# Designing a binder for a strand-rich patch with mixed chemistry

Some target sites are mostly greasy and some are mostly charged. This one is both. The target is a beta-hydroxyacyl-ACP dehydratase from a Planctomycetota bacterium, a member of an enzyme family best known for its role in fatty acid synthesis. The patch of interest is built largely from beta strands. Valine, isoleucine, leucine and phenylalanine side chains sit close to arginines and threonines, an acidic residue lies in a nearby loop, and glycines leave stretches of backbone exposed. A binder has to bury grease against grease, answer each charge, and satisfy polar groups that would otherwise lose their water for nothing.

The binder is a small helical protein of 80 residues. Below, mutations are tried in turn, each on the best design so far, which we call the reference. Everything here, structures and outcomes alike, is computed; nothing has been measured at the bench.

Target sequence: MASPPLVDLDTIDLSRTLATHADVYASLEQSGRFALLDGVLHRCEEEGVIIGFKEILADDWWAADHVPGRPIFPGALMIEAGAQLCSFDCDRRRDPEAEPVFFGFGGLNATRFRGVVEPGARLLLIAKLLRLRSTLFTYSVQGVVERKLVFETEVIGVAI

Starting binder sequence: MTITEKLIELLEDAKEAVEGYPEENKKRATEIFDKSIEELEEGDLELTPQMAENILRYLVEEANRIGNVDIDAEELLAKN

On the target, the strand residues to keep in mind are G104 to N109, R131 to R133, L136 to T138, I156, V158 and A159. E99, V101, S134, T135 and I160 lie in loops. On the binder, helix 2 and helix 3 are joined by a loop that includes residues 43 to 47. The starting binder has no predicted pose that can be trusted, so it is the first reference, but its contacts are unknown.

1. The first design carries E39R/M51P, with E39 in helix 2 and M51 in helix 3 of the binder. The predicted effect of E39R/M51P on binding is detrimental, so the starting binder remains the reference. Neither the old nor the new residues have a reliable pose, so contacts cannot explain the result. One possible reason is charge: E39R turns a negative side chain positive, and the target site already holds R131 and R133. The two mutations are not separated.

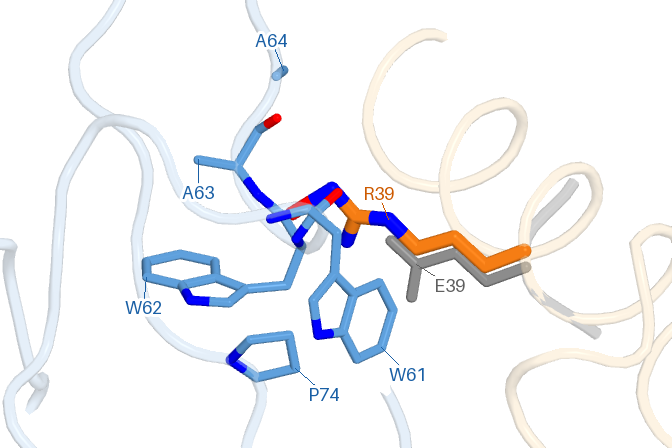
Close-up of the binder mutation E39R, with the old side chain in gray, the new one in orange and target residues W61, W62, A63, A64 and P74 in blue. Here and below, any dashes link polar atoms that lie close in one sampled model; the discussion ignores those that don't recur across predictions.

2. The next design changes one residue, Y58K, in helix 3 of the binder. If the binder undergoes Y58K, its complex with the target is predicted to form less readily, and the reference stays as it was. The mutation trades a large aromatic ring for a flexible, positively charged chain. With no dependable pose before or after, there is no contact to blame, and the cause stays open.

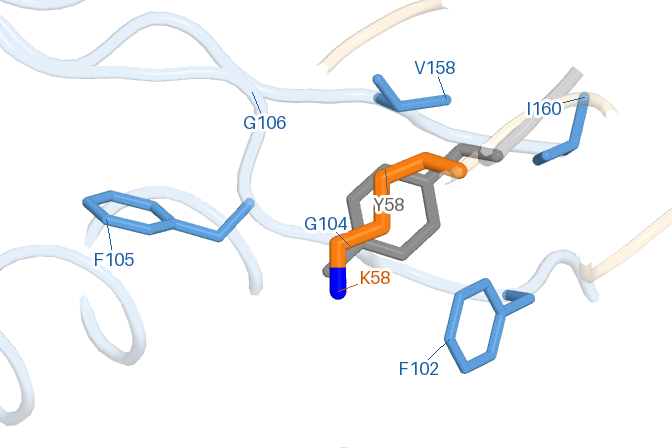
Close-up of the binder mutation Y58K, with target residues F102, G104, F105, G106, V158 and I160.

3. This design combines S36A/L40Q, both in helix 2 of the binder. Relative to the reference, S36A/L40Q is predicted to weaken the association with the target, and it is not carried forward. S36A removes a small hydroxyl, while L40Q replaces a greasy side chain with a polar one. Losing that grease may be part of the cost, but the poses are too uncertain to show it, and the pair cannot be split.

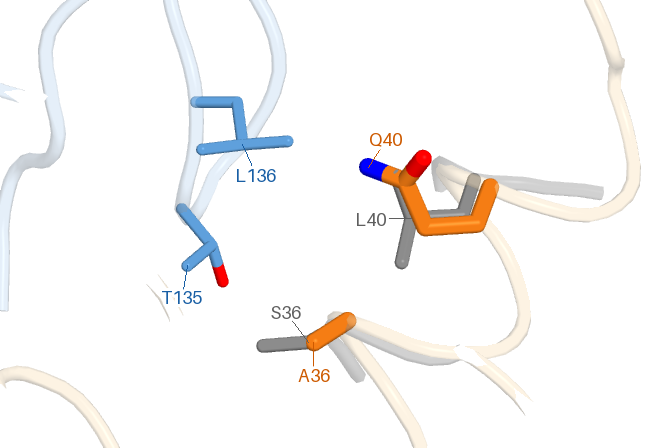
Close-up of the binder mutations L40Q and S36A, with target residues T135 and L136.

4. Here the pair is K35L/E62Y, which replaces a charged residue in helix 2 and another in helix 3. The predicted effect of K35L/E62Y on binding is favorable, and this design becomes the new reference. The old residues had no reliable contacts. Now the binder's Y62 rests against the target's A159 and I160, while L35 makes only slight contact with S134. An aromatic ring probably suits that nonpolar surface better than a negative charge does, though the prediction does not say how much each mutation contributes.

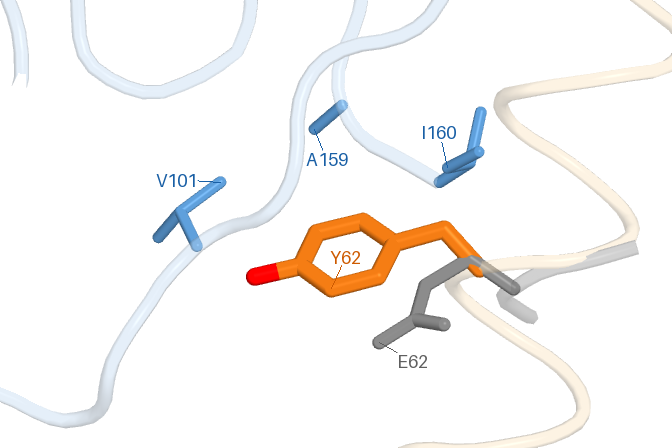
Close-up of the binder mutation E62Y, with target residues V101, A159 and I160.

5. The next mutation is L47K, in the binder loop between helices 2 and 3. If the binder undergoes L47K, its complex with the target is predicted to form far less readily, so the reference is kept. In the reference, L47 lightly contacts the target's I156; K47 has no trustworthy contact at all. A likely reason is that a charged lysine is a poor neighbor for a nonpolar isoleucine, although the original contact looks slim for so large a loss.

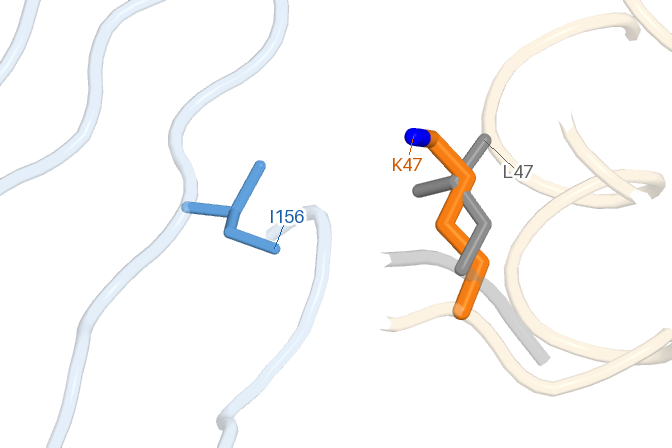
Close-up of the binder mutation L47K, with target residue I156.

6. This design joins L35F in helix 2 to D44L in the loop. Relative to the reference, L35F/D44L is predicted to weaken the association with the target greatly, and it is dropped. Before the change, L35 makes a faint contact with the target's S134, and D44 a similarly faint one with R131. Neither new residue is placed with confidence. D44L removes a negative charge near an arginine, which may matter, but the larger ring at position 35 could also contribute.

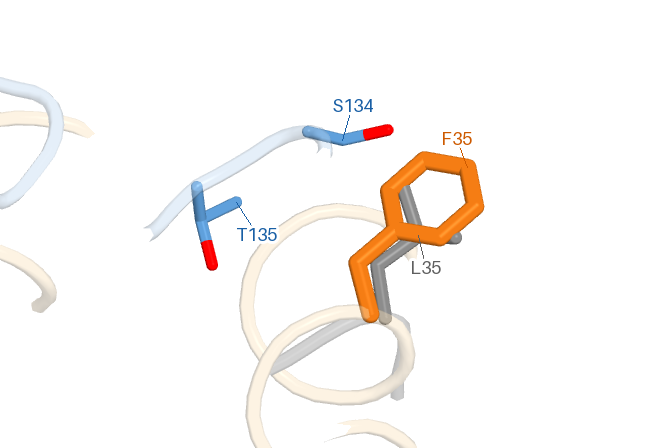
Close-up of the binder mutation L35F, laid onto the earlier design's pose, with target residues S134 and T135.

7. Two longer side chains are cut back in E46A/R65A, one in the loop and one in helix 3. The predicted effect of E46A/R65A on binding is detrimental, and the reference does not change. In the reference, the backbone of E46 hydrogen-bonds to the target's N109, and the side chain of R65 hydrogen-bonds to the backbone of I160. Neither contact is confidently seen afterward. Alanine cannot replace the arginine's side-chain bond, which is a plausible part of the loss, but the two mutations are tested only together.

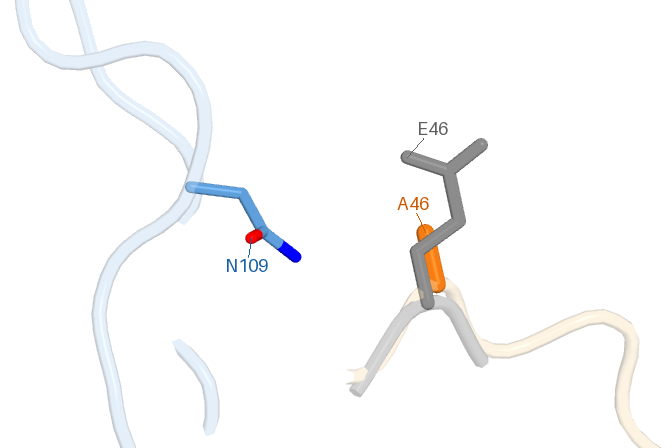
Close-up of the binder mutation E46A, with target residue N109.

8. Y58K returns, this time on a reference that already carries L35 and Y62. If this binder undergoes Y58K, its complex with the target is predicted to form far more readily, and the design becomes the new reference. Y58 lies against the target's V158 and I160, and K58 keeps both contacts, perhaps because the long carbon chain of lysine is itself greasy. Elsewhere, the binder's N54 gains a side-chain hydrogen bond to the backbone of G106. The same mutation fared worse on the starting binder, so its value depends on its surroundings; the contacts do not show why.

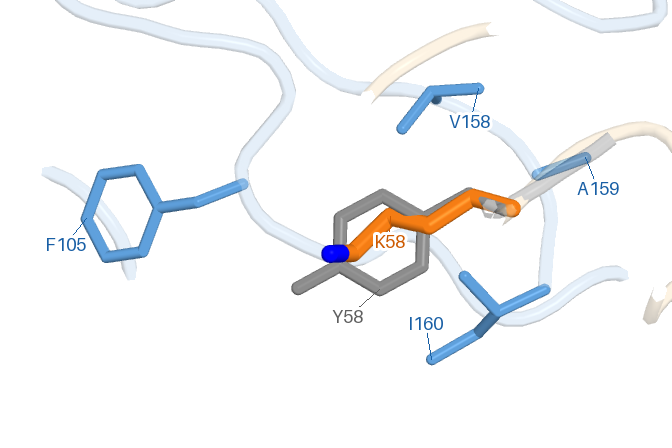
Close-up of the binder mutation Y58K, with target residues F105, V158, A159 and I160.

9. D44E is a small change in the binder loop: the charge stays the same and the side chain grows by one carbon. Relative to the reference, D44E is predicted to weaken the association with the target greatly, and it is set aside. D44 forms a salt bridge with the target's R131, whereas E44 has no dependable contact. Since the charge is unchanged, the extra length is the likeliest culprit.

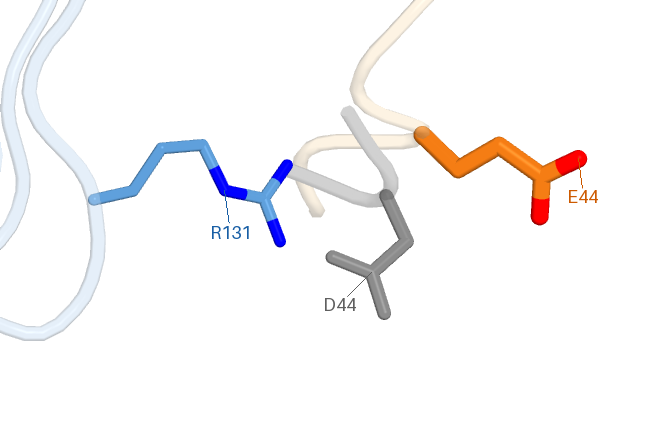
Close-up of the binder mutation D44E, with target residue R131.

10. This design pairs D13E in helix 1 with N54T in helix 3. The predicted effect of D13E/N54T on binding is favorable, and the design becomes the new reference. Position 13 has no steady contact with the target before or after. N54 uses its side chain to hydrogen-bond to the backbone of F105 and G106; T54 gives that up and nestles against G106 instead. Meanwhile, the side chain of K58 gains a hydrogen bond to the backbone of F105, which may compensate. The contacts point toward position 54, but the mutations are not separated.

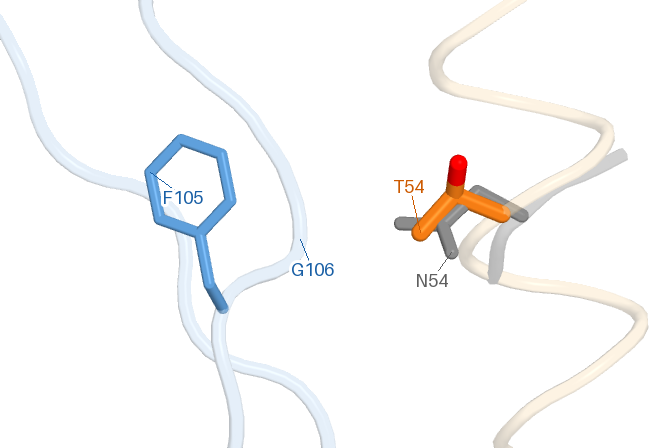
Close-up of the binder mutation N54T, with target residues F105 and G106.

11. Two neighboring loop residues change in L45Y/E46L. If the binder undergoes L45Y/E46L, its complex with the target is predicted to form far less readily, and the reference holds. L45 sits against the target's I156, while Y45 shifts to L136. The backbone hydrogen bond from E46 to N109 gives way to a slight touch from L46. Farther off, E39 no longer contacts T135, and K58 trades its hydrogen bond to the backbone of F105 for packing on that residue. The bulk of tyrosine may be what disturbs the loop, though E46L could share the blame.

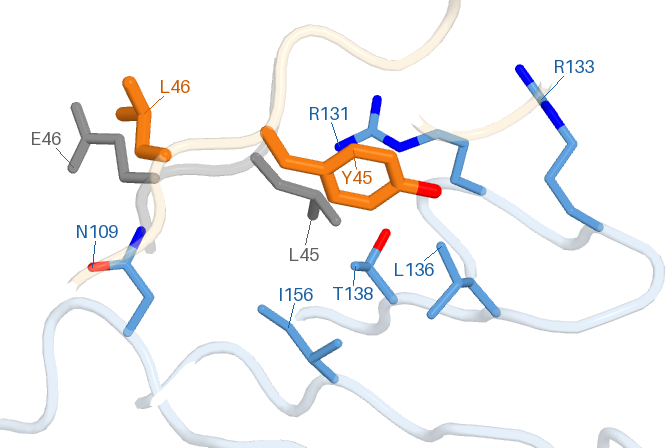
Close-up of the binder mutations L45Y and E46L, with target residues N109, R131, R133, L136, T138 and I156.

12. In helix 3, L59Y/Y62F adds a ring at one position and removes a hydroxyl at another. Relative to the reference, L59Y/Y62F is predicted to weaken the association with the target greatly, so it goes no further. L59 had been packed against the target's T135 and V158, and Y62 against A159 and I160; neither replacement is placed reliably. Tyrosine may be too large for the space leucine fills, but the loss of the hydroxyl at position 62 cannot be ruled out.

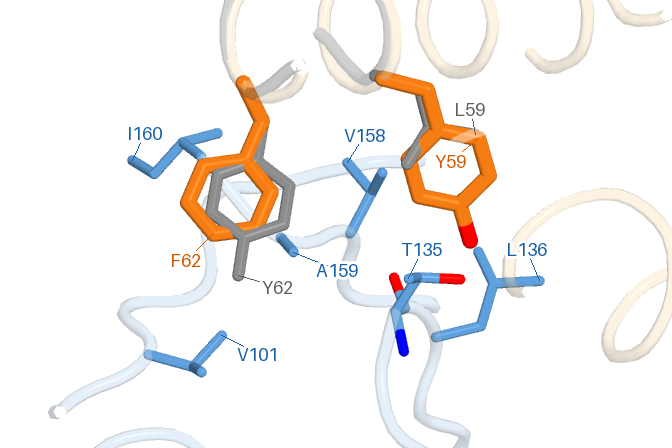
Close-up of the binder mutations Y62F and L59Y, laid onto the earlier design's pose, with target residues V101, T135, L136, V158, A159 and I160.

13. E42R/G43Q changes the end of helix 2 and the start of the loop. The predicted effect of E42R/G43Q on binding is strongly detrimental, and the reference stays in place. E42 forms salt bridges with the target's R131 and R133. R42 instead brings a positive charge close to R131, and that repulsion is the probable reason for the loss. Q43 does gain a hydrogen bond to T138, but E39 loses its hydrogen bonds to the backbone of S134 and T135. How much G43Q contributes is unknown.

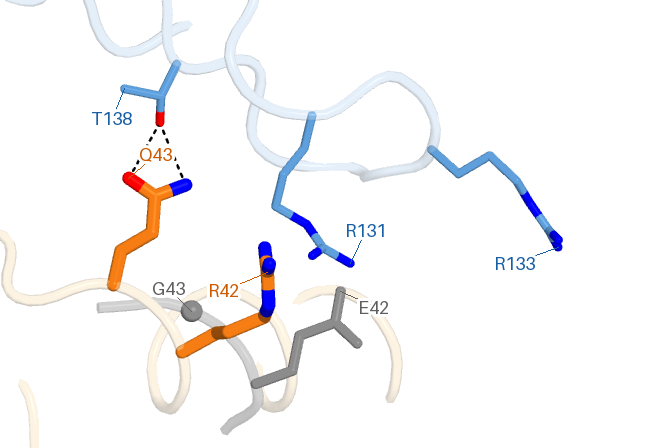
Close-up of the binder mutations E42R and G43Q, with target residues R131, R133 and T138.

14. E39F/E46P removes two negative charges, one from helix 2 and one from the loop. If the binder undergoes E39F/E46P, its complex with the target is predicted to form more readily, and this design becomes the new reference. E39 had hydrogen-bonded to T135 and to the backbone of S134, T135 and L136. F39 gives up those bonds and spreads over R131, L132, R133, L136, F137 and T138, while its own backbone hydrogen-bonds to R131. P46 keeps the backbone hydrogen bond to N109. Nearby, E38 gains a salt bridge with R133, and I32 now meets T135. The broad nonpolar contact of the ring may outweigh the lost polar ones, but E46P comes along with it.

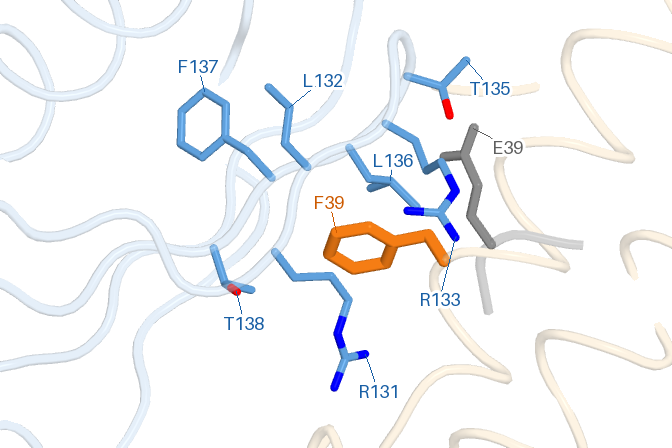
Close-up of the binder mutation E39F, with target residues R131, L132, R133, T135, L136, F137 and T138.

15. The next pair is R28L in helix 2 and P46R in the loop. Relative to the reference, R28L/P46R is predicted to weaken the association with the target greatly, and it is not adopted. R28 forms a salt bridge with the target's E99, which an uncharged leucine cannot make. That is a sensible explanation, but P46, whose backbone hydrogen-bonds to N109, changes at the same time, and neither new residue has a trustworthy pose.

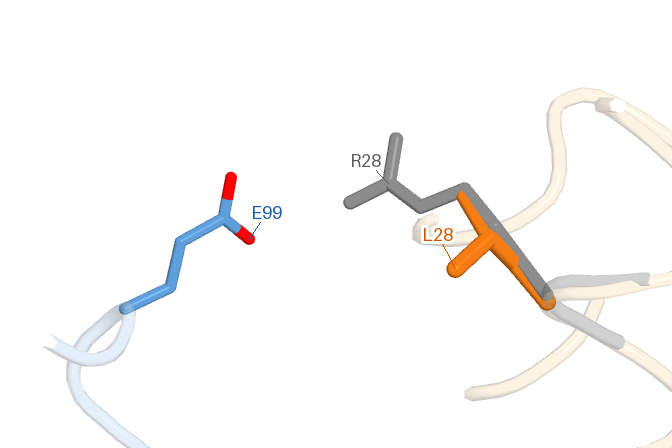
Close-up of the binder mutation R28L, laid onto the earlier design's pose, with target residue E99.

16. F39Y adds a single hydroxyl to the ring in helix 2. The predicted effect of F39Y on binding is strongly detrimental, and F39 is retained. Y39 keeps the backbone hydrogen bond to R131 and gains side-chain hydrogen bonds to T138 and its backbone. It also touches S134, but it no longer packs against L132, R133 or T138. The likely lesson is that the new polar bonds do not repay the lost packing, and here only one mutation is involved.

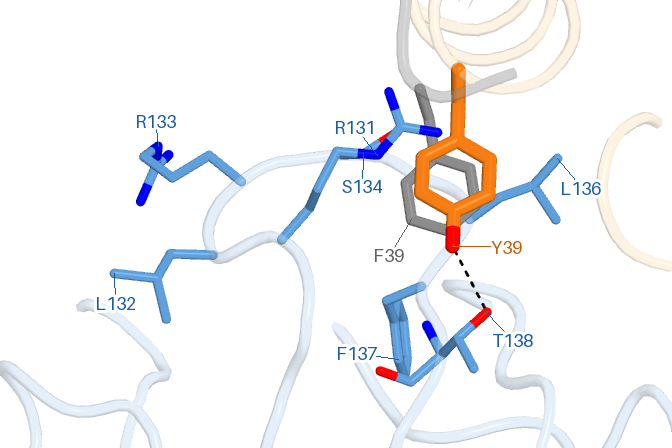
Close-up of the binder mutation F39Y, with target residues R131, L132, R133, S134, L136, F137 and T138.

17. I32K/L45A alters two greasy residues, one in helix 2 and one in the loop. If the binder undergoes I32K/L45A, its complex with the target is predicted to form far less readily, so the reference survives. I32 packs against the target's T135 and L45 against I156, and neither contact is confidently replaced. The simplest inference is lost nonpolar contact, since lysine brings a charge and alanine is much smaller, but the shares are unknown.

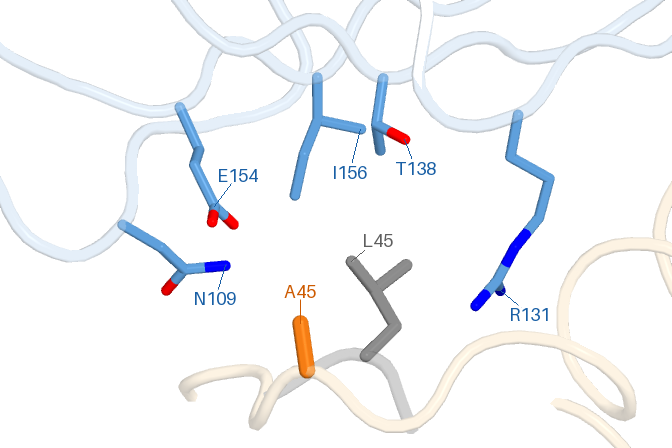
Close-up of the binder mutation L45A, laid onto the earlier design's pose, with target residues N109, R131, T138, E154 and I156.

18. R28Y/S36V changes two helix 2 residues that both make polar contacts. Relative to the reference, R28Y/S36V is predicted to weaken the association with the target greatly, and the reference is unchanged. R28 holds its salt bridge with E99, and S36 hydrogen-bonds to T135. Tyrosine lacks arginine's positive charge and valine cannot form a side-chain hydrogen bond, so losing both contacts is a reasonable explanation. Which loss matters more is not resolved.

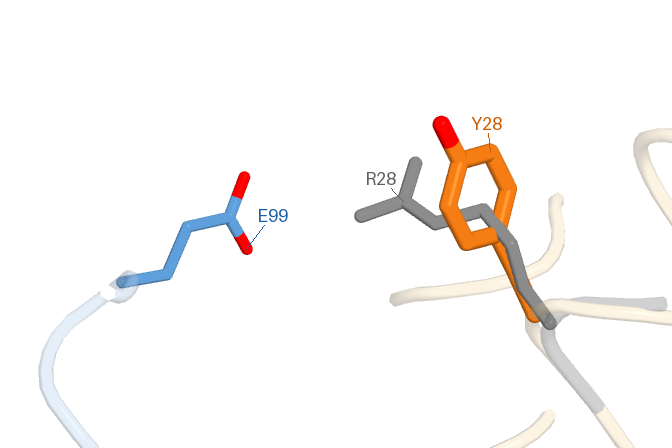
Close-up of the binder mutation R28Y, laid onto the earlier design's pose, with target residue E99.

The best design overall is therefore the one that arrived with E39F/E46P. It also carries D13E, K35L, N54T, Y58K and E62Y, is predicted to bind far better than the starting binder, and has a confidently modelled interface.

Final binder sequence: MTITEKLIELLEEAKEAVEGYPEENKKRATEIFDLSIEFLEEGDLPLTPQMAETILRKLVEYANRIGNVDIDAEELLAKN

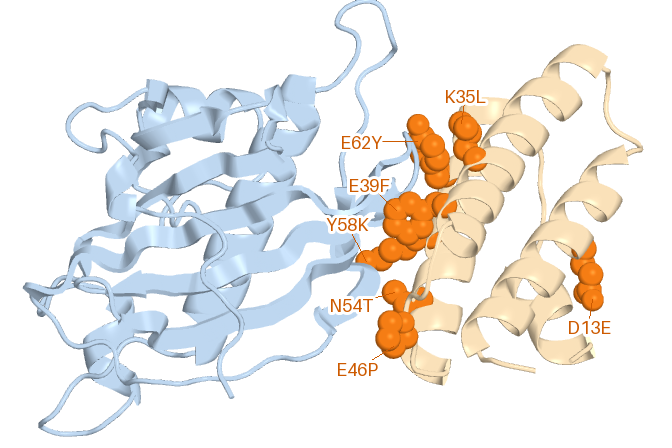
The whole final complex, with the target in pale blue, the binder in pale orange and the side chains that differ from the start shown as orange spheres.

What does this target want from a binder? The predictions favor a greasy core ringed by well-matched charges. At position 39, they favor phenylalanine, which spreads across the strands from R131 to T138; tyrosine fares far worse there on its own. In helix 3, Y62 covers A159 and I160, L59 packs on V158, and K58 combines contact with V158 and I160 with a hydrogen bond to the backbone of F105. Lysine at 58 helps only in the later background, so it is not a rule to apply blindly.

The loop appears to need leucine at 45, against I156: both the larger tyrosine and the smaller alanine lose, though each has a partner mutation. Leucine at 47 is also favored over lysine. Position 46 contributes a backbone hydrogen bond to N109, and proline is compatible with it. Aspartate at 44 is favored over the longer glutamate, even though its salt bridge with R131 is not among the final design's predicted contacts.

For charge, the predictions favor acidic residues at 38 and 42, facing the target's arginines, and arginine at 28, facing E99. R65 and S36 add hydrogen bonds to the backbone of I160 and to T135. Support for positions 28, 36, 42 and 65 comes from paired mutations, so it is suggestive rather than isolated, and E38 is never varied.

The things to avoid follow from this: positive charge facing R131 and R133, charge set against the nonpolar patches, and polar groups added to a ring that already packs well. Above all, mutations are best retested as the design changes, because Y58K shows that the same substitution can be predicted to hurt in one background and help in another.